The target was the flavodoxin-like domain-containing protein from Salinispira pacifica.

Target sequence: MRTVRAGRSFRKPEASQEQEMKTIEIVYASKTGTSKDVARRIAENLNSALKPAEIQAESVELSGRNGDSTPWAVIAGGPINGMRLRQDIGNFIDGEQLFAVFSVSYLVKHARKMWQKSITRNVAEHASRAGAETYRVFGGRAESAMPGFARFLFGLPADMPMETLDMSEVDEWSGELAEKLRSRI

Starting nanobody, numbered sequentially along the chain: EVQLVESGGGLVQPGGSLRLSCAASGRSISDYIFGWFRQAPGKGRELVASIGFDDSDTYYPDSVEGRFTISRDNAKRMVYLQMNSLRAEDTAVYYCAAIPEDFFEEPRFYWGQGTQVTVSS

In silico complex, binder last:
Amino acid sequence: MRTVRAGRSFRKPEASQEQEMKTIEIVYASKTGTSKDVARRIAENLNSALKPAEIQAESVELSGRNGDSTPWAVIAGGPINGMRLRQDIGNFIDGEQLFAVFSVSYLVKHARKMWQKSITRNVAEHASRAGAETYRVFGGRAESAMPGFARFLFGLPADMPMETLDMSEVDEWSGELAEKLRSRI
Amino acid sequence: EVQLVESGGGLVQPGGSLRLSCAASGRSISDYIFGWFRQAPGKGRELVASIGFDDSDTYYPDSVEGRFTISRDNAKRMVYLQMNSLRAEDTAVYYCAAIPEDFFEEPRFYWGQGTQVTVSS
């Protein structure tokens, strides 16, 4: 008899309607918005490619991430500082089990091969420590023209564009992620 | 912020060797990449060596490759340039330069005052 607990009300049972919603978080760190734009594009592409009512992808800034979340899969990425992932996102990646890792780098497309290899090795090492199935290093954006000294140090052409990020590469990688994620259902 | 002071320049005969040192002060150098530049009279500054965050990431232009070696010692806050088989064309003021890890977010450059290298018979 419920008279002892008359103050209680029915709540909709969580499982009464349908399958549980699977969530993918794309966790990013960004100062100038480049990694944010990439994370958002990945989330949009995954939502489109995975068209199911049961899978939802969301981009999440690292500094505002809900520590109690339990996503089905996590993708994480951020900018390259120097030749390494920025420390905050790098520390997050090293402390997690992730599905995939990405980064953005103004240099990776045009710098001397030694710098390209250094950047790629750093991201690959973070991805390996996180147990990620895959990783990708995308181009990036510069906030100002590259001064002559820095251009010579990195081996950059004088007419280097301010943006080396190619969103078609992000779209391609998102397709690869979607295929791998489907195989996990 | 880092301050750079070069030393080890001097007069040397062709075929000789010199080792330049770049002492860094102010903070740890583990988050900096370094380059050695040189400037001969009437010319612009020319990169002659660069080094990334660890010793395996080095670059040399053709004019000095095989003769010059850059290295770093983060514990001692030192960057070195070993110059062998020196030629008259290597005569210049040599500068140590550094770029911090966050250069692309906040561009900053650090130069030393330079050290003179003269290769003369």

All structures and binding outcomes here were predicted from models of the complex, and none was measured.

## Step 1: D54→E

The substitution D54→E, in the binder's CDR2 loop, had a neutral predicted effect and was not kept. Both acids only grazed target R121, so the longer side chain brought no firmer contact there.

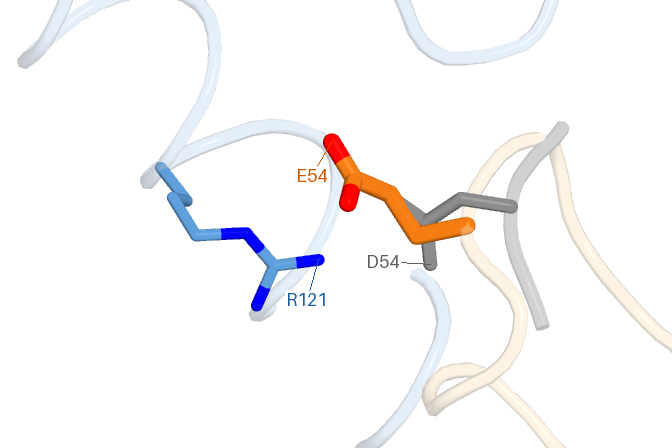
D54→E beside target R121, with the old side chain gray, the new one orange and the target blue. These views use one predicted model apiece and draw its polar contacts as dashes; the description keeps to bonds found in a majority of the models.

## Step 2: Y59→K and F103→R

Together, Y59→K in CDR2 and F103→R in CDR3 had a strongly negative predicted effect. Y59 had rested against target R112 and M114, and F103 against target M146, P147 and A150. With both rings replaced by flexible, positively charged chains, the binder could not be placed reliably. Lost packing was a plausible cause, though neither substitution could be blamed alone.

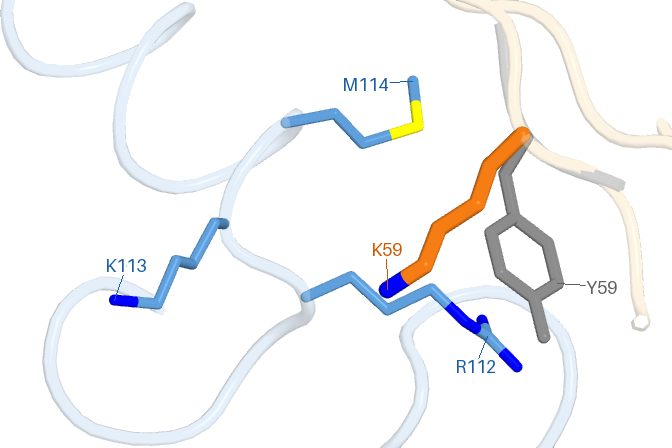
Y59→K overlaid on the earlier pose, near target R112, K113 and M114.

## Step 3: E101→A

For E101→A in CDR3, the predicted effect was negative. Alanine preserved the backbone hydrogen bond to target G82 and packed against target N81, but gave up the salt bridge to target R84. A methyl group's contact apparently did not repay the lost charge pair.

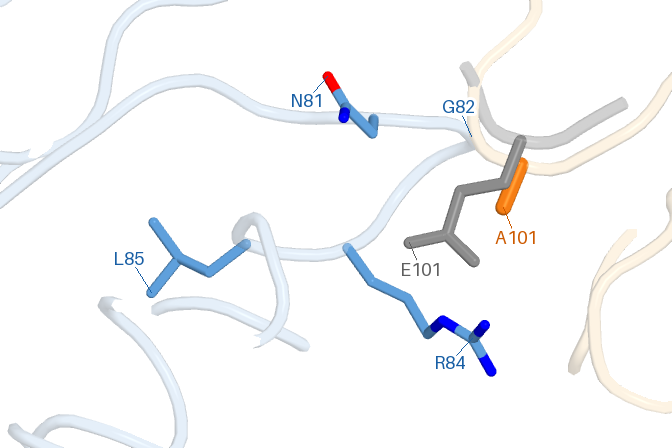
E101→A with target N81, G82, R84 and L85.

## Step 4: D57→W

The predicted effect of D57→W in CDR2 was strongly negative. The aspartate had made a hydrogen bond to S118 and a salt bridge to R121, both on a target helix. Bulky, uncharged tryptophan probably suited this polar spot poorly, and the model found no dependable binding arrangement.

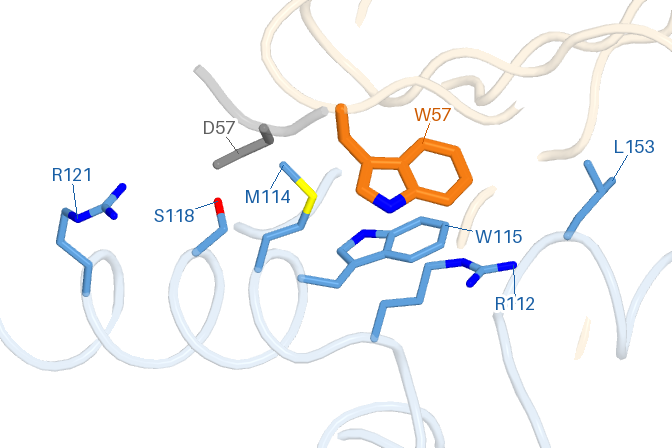
D57→W among target residues including M114, W115, S118 and R121.

## Step 5: P107→I

P107→I in CDR3 had a positive predicted effect and entered the working design. Proline had only brushed target S144, whereas isoleucine packed against target P147. Binder R45, F103 and F109 gained contacts with target F149, G82 and A150, respectively, while some others lapsed, including binder D57's hydrogen bond to target S118. Exchanging the rigid proline for a branched hydrophobic residue may have let the loop settle against this nonpolar surface.

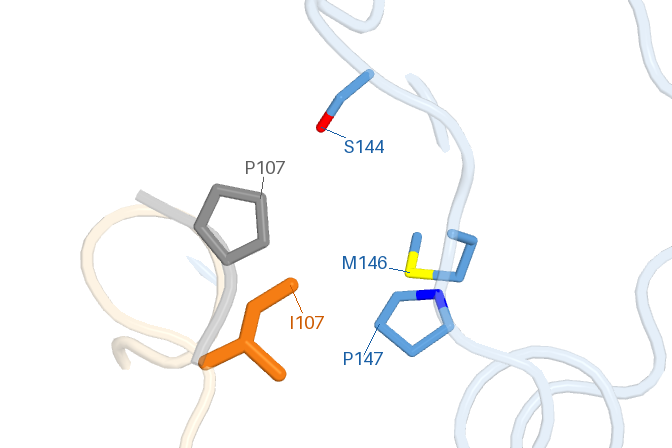
P107→I with target S144, M146 and P147.

## Step 6: E101→A and F103→W

Combining E101→A and F103→W in CDR3 gave a positive predicted effect, and both were carried forward. Position 101 traded its packing and salt bridge with target R84 for a backbone hydrogen bond to target M83. F103 had by now moved against target G82, M83, L107 and F154, and tryptophan kept all of these except M83.

The larger ring may have filled that hydrophobic patch better. However, F103→W was never tried alone, and E101→A had been tried alone only before P107→I, so the credit could not be divided.

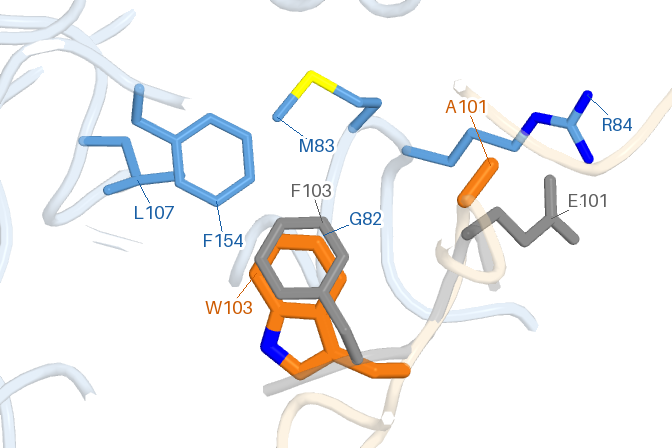
F103→W and E101→A with target G82, M83, R84, L107 and F154.

## Step 7: W103→E

With W103→E in CDR3, the predicted effect was strongly negative. The ring's contacts with target G82, L107 and F154 vanished, and glutamate merely skimmed target N81. Burying a charge is costly, which likely explained why this patch accepted phenylalanine or tryptophan but not an acid.

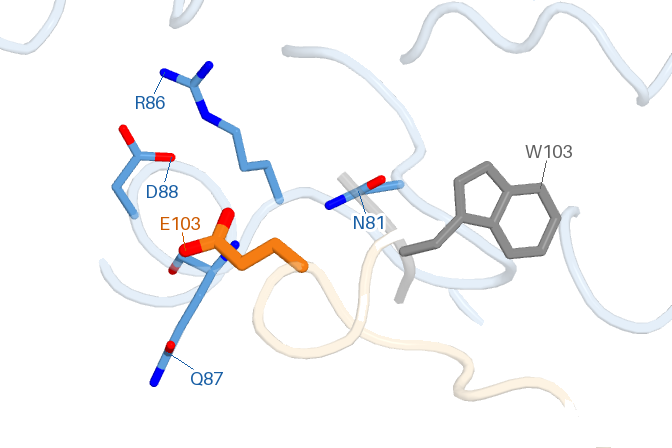
W103→E with the old binder overlaid on the new pose, near target N81, R86, Q87 and D88.

## Step 8: F53→L

F53→L in CDR2 produced a positive predicted effect and joined the working design. Phenylalanine had packed against target M83 and R84, which leucine hardly reached. Meanwhile, neighboring binder D54 gained a salt bridge to target R121. The benefit may therefore have been indirect, with a smaller side chain letting the loop adjust.

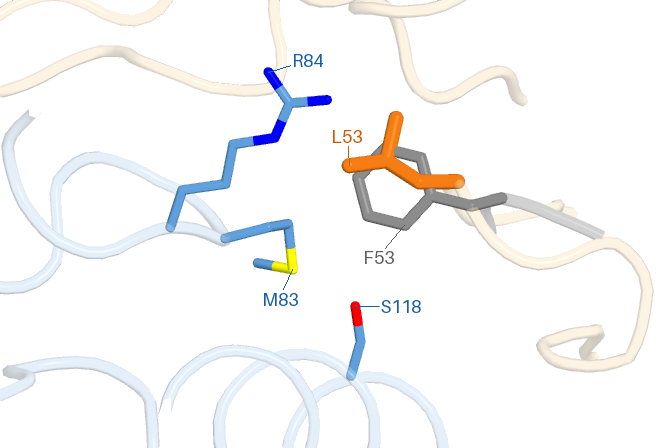
F53→L with target M83, R84 and S118.

## Step 9: E105→D

The predicted effect of E105→D in CDR3 was neutral, and E105 stayed. Both acids formed a salt bridge with target K31, suggesting that this charge pair tolerated either chain length.

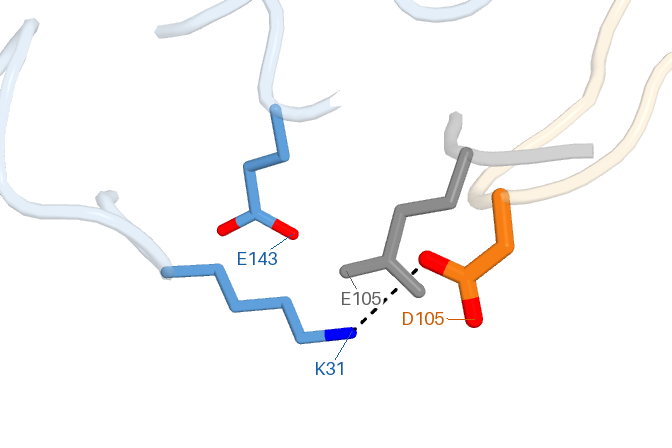
E105→D with target K31 and E143.

## Step 10: A101→L

A101→L in CDR3 had a strongly negative predicted effect. Leucine retained the backbone hydrogen bond to target M83 and added packing against target M83 and R84, yet binder D54 lost its salt bridge to target R121. The added bulk may have nudged the binder out of position, costing more than the new contacts returned.

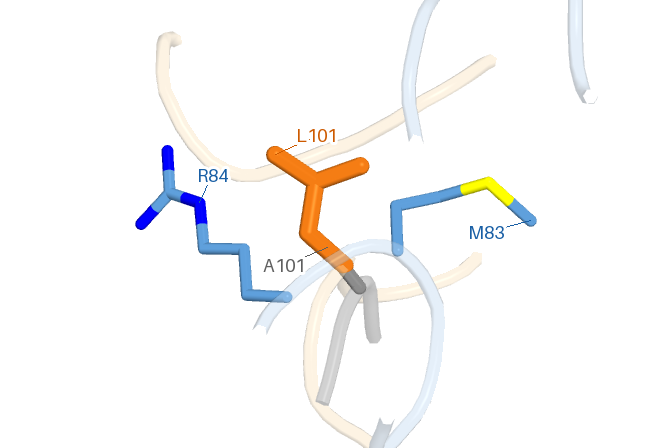
A101→L with target M83 and R84.

## Step 11: G52→E and I99→L

Pairing G52→E in CDR2 with I99→L in CDR3 gave a strongly negative predicted effect. G52 had lightly touched target M114 and W115, and I99 had packed against target L153. The variant had no trustworthy modeled position. A charged chain may have been hard to fit where glycine sat, but this step alone could not separate the substitutions.

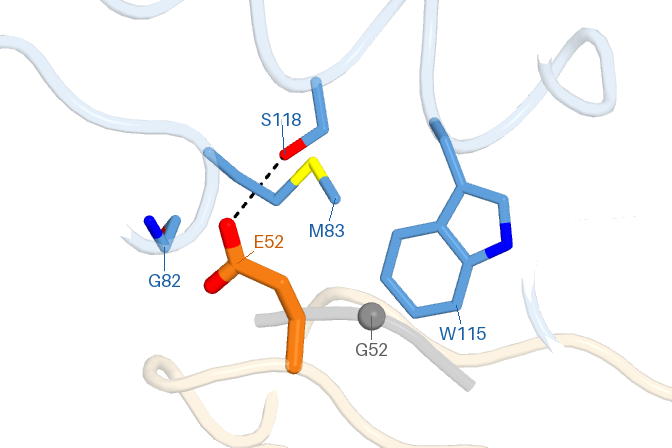
G52→E with target G82, M83, W115 and S118.

## Step 12: I33→V

For I33→V in CDR1, the predicted effect was strongly negative. Isoleucine had spanned target W115 and F154, while valine, one carbon smaller, reached only W115. A new contact between binder F37 and target F149 did not compensate, suggesting that bridging both rings mattered.

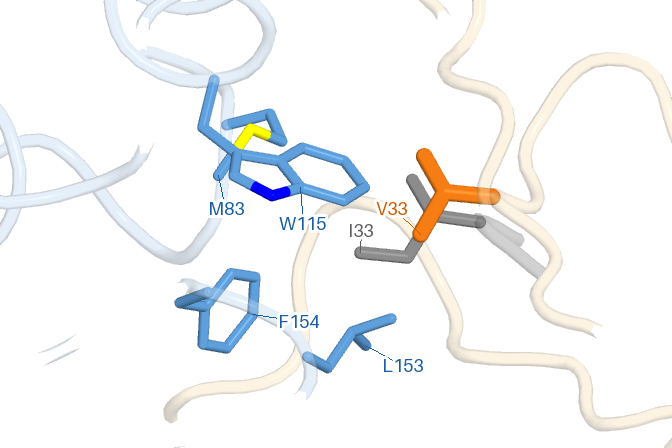
I33→V with target M83, W115, L153 and F154.

## Step 13: D57→S

D57→S in CDR2 carried a large negative predicted effect. Aspartate had packed against target M114 and formed a salt bridge with target R121, whereas serine offered only a hydrogen bond to R121. Extra packing by binder Y59, W103 and I107 did not rescue it. Since both serine and tryptophan fared badly here, the negative charge was probably important.

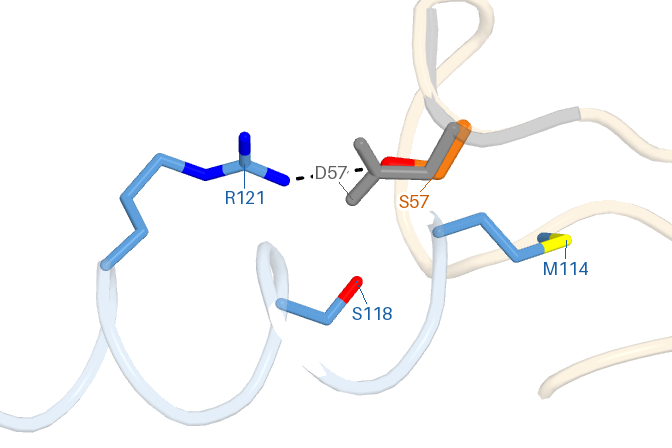
D57→S with target M114, S118 and R121.

## Step 14: D55→G and F104→G

The joint predicted effect of D55→G in CDR2 and F104→G in CDR3 was negative. Position 55 had no lasting target contact before or after, while position 104 exchanged packing against target K31 for a backbone hydrogen bond to target N81. The glycines may have loosened the loops, though their separate effects were unknown.

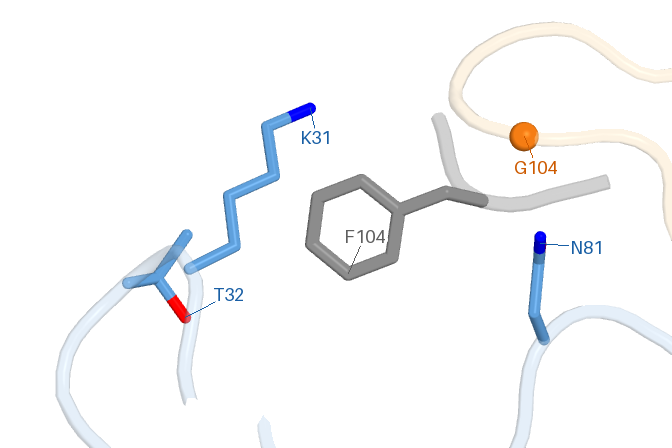
F104→G with target K31, T32 and N81.

## Step 15: I99→L

On its own, I99→L in CDR3 had a neutral predicted effect and was not adopted. Its packing moved from target L153 to F154, with mixed gains and losses elsewhere in the loop. This tolerance pointed to G52→E, alone or in combination, as the likely problem in step 11.

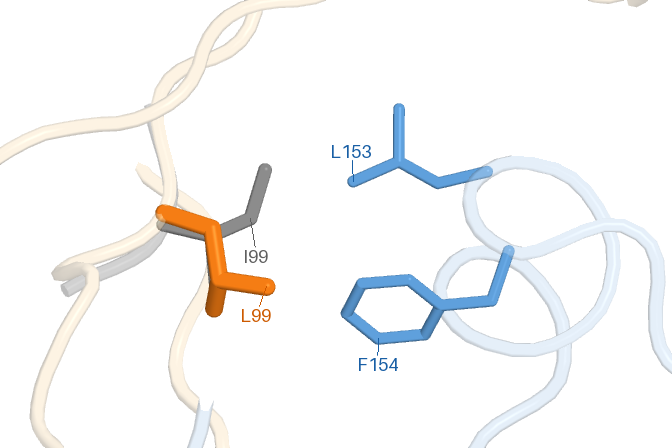
I99→L with target L153 and F154.

## Step 16: Y59→L and F104→M

Y59→L in CDR2 with F104→M in CDR3 had a strongly negative predicted effect. Leucine packed against target R112 and M114 but lacked tyrosine's hydrogen bond to R112. Methionine lost the contact with target K31 and only grazed target N81, and binder I33 parted from target F154. Any of these losses could have contributed.

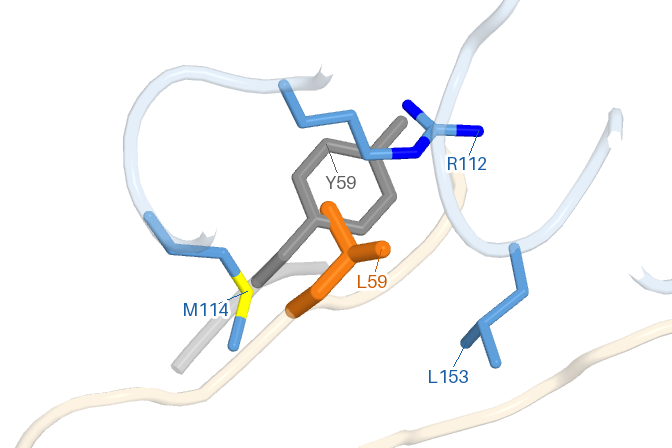
Y59→L with target R112, M114 and L153.

## Step 17: F104→Q

The predicted effect of F104→Q in CDR3 was neutral, so F104 remained. Glutamine gave up the packing against target K31 and found no stable partner, while binder W103 gained a backbone hydrogen bond to target N81. The ring at 104 thus seemed dispensable, which cast suspicion on Y59→L in step 16 without proving it responsible.

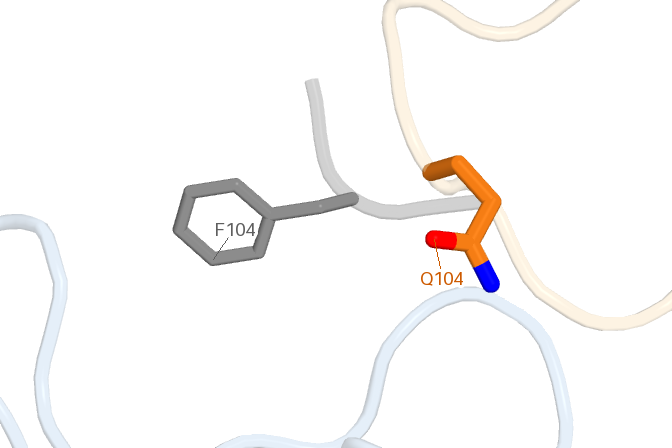
F104→Q with the old binder overlaid on the new pose and no target residue near enough to draw.

## The final design

The best design carried F53→L, E101→A, F103→W and P107→I. Its predicted binding was far better than that of the starting nanobody, and its interface was modeled with confidence.

Final sequence: EVQLVESGGGLVQPGGSLRLSCAASGRSISDYIFGWFRQAPGKGRELVASIGLDDSDTYYPDSVEGRFTISRDNAKRMVYLQMNSLRAEDTAVYYCAAIPADWFEEIRFYWGQGTQVTVSS

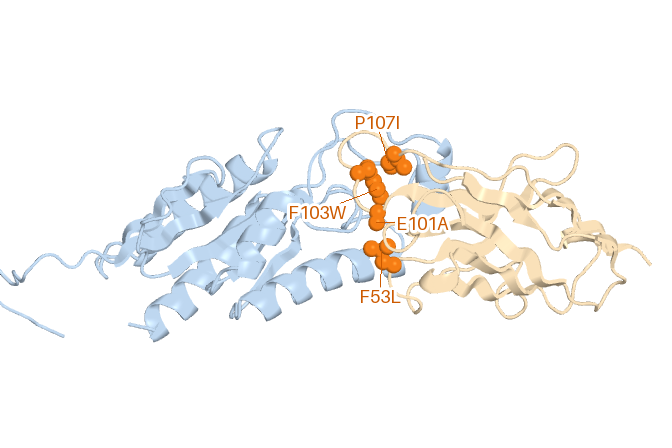
The final complex, with the target pale blue, the binder pale orange and the substituted side chains as orange spheres.

## What this target wants

The predictions favored hydrophobic side chains against the target surface formed by L107, W115, M146, F149, A150, L153 and F154. On the binder, that meant isoleucine at 33 and 107, a large aromatic ring at 103, and isoleucine or leucine at 99. Binder F109 and framework residues R45, L47 and W111 also packed there, but were never varied.

Around that surface, the predictions favored polar partners for the target's basic residues. The clearest case was binder D57 with target R121, joined by binder D54 once leucine occupied 53. Binder D31 paired with target R84, binder Y59 hydrogen-bonded to target R112, and either acid at 105 served target K31.

The predictions disfavored a charge at 103, a shorter chain at 33, loss of the acid at 57 and leucine at 101, where alanine was favored only alongside W103 and I107. Glutamate at 52 and replacement of Y59 also looked best avoided, although that evidence came only from paired substitutions.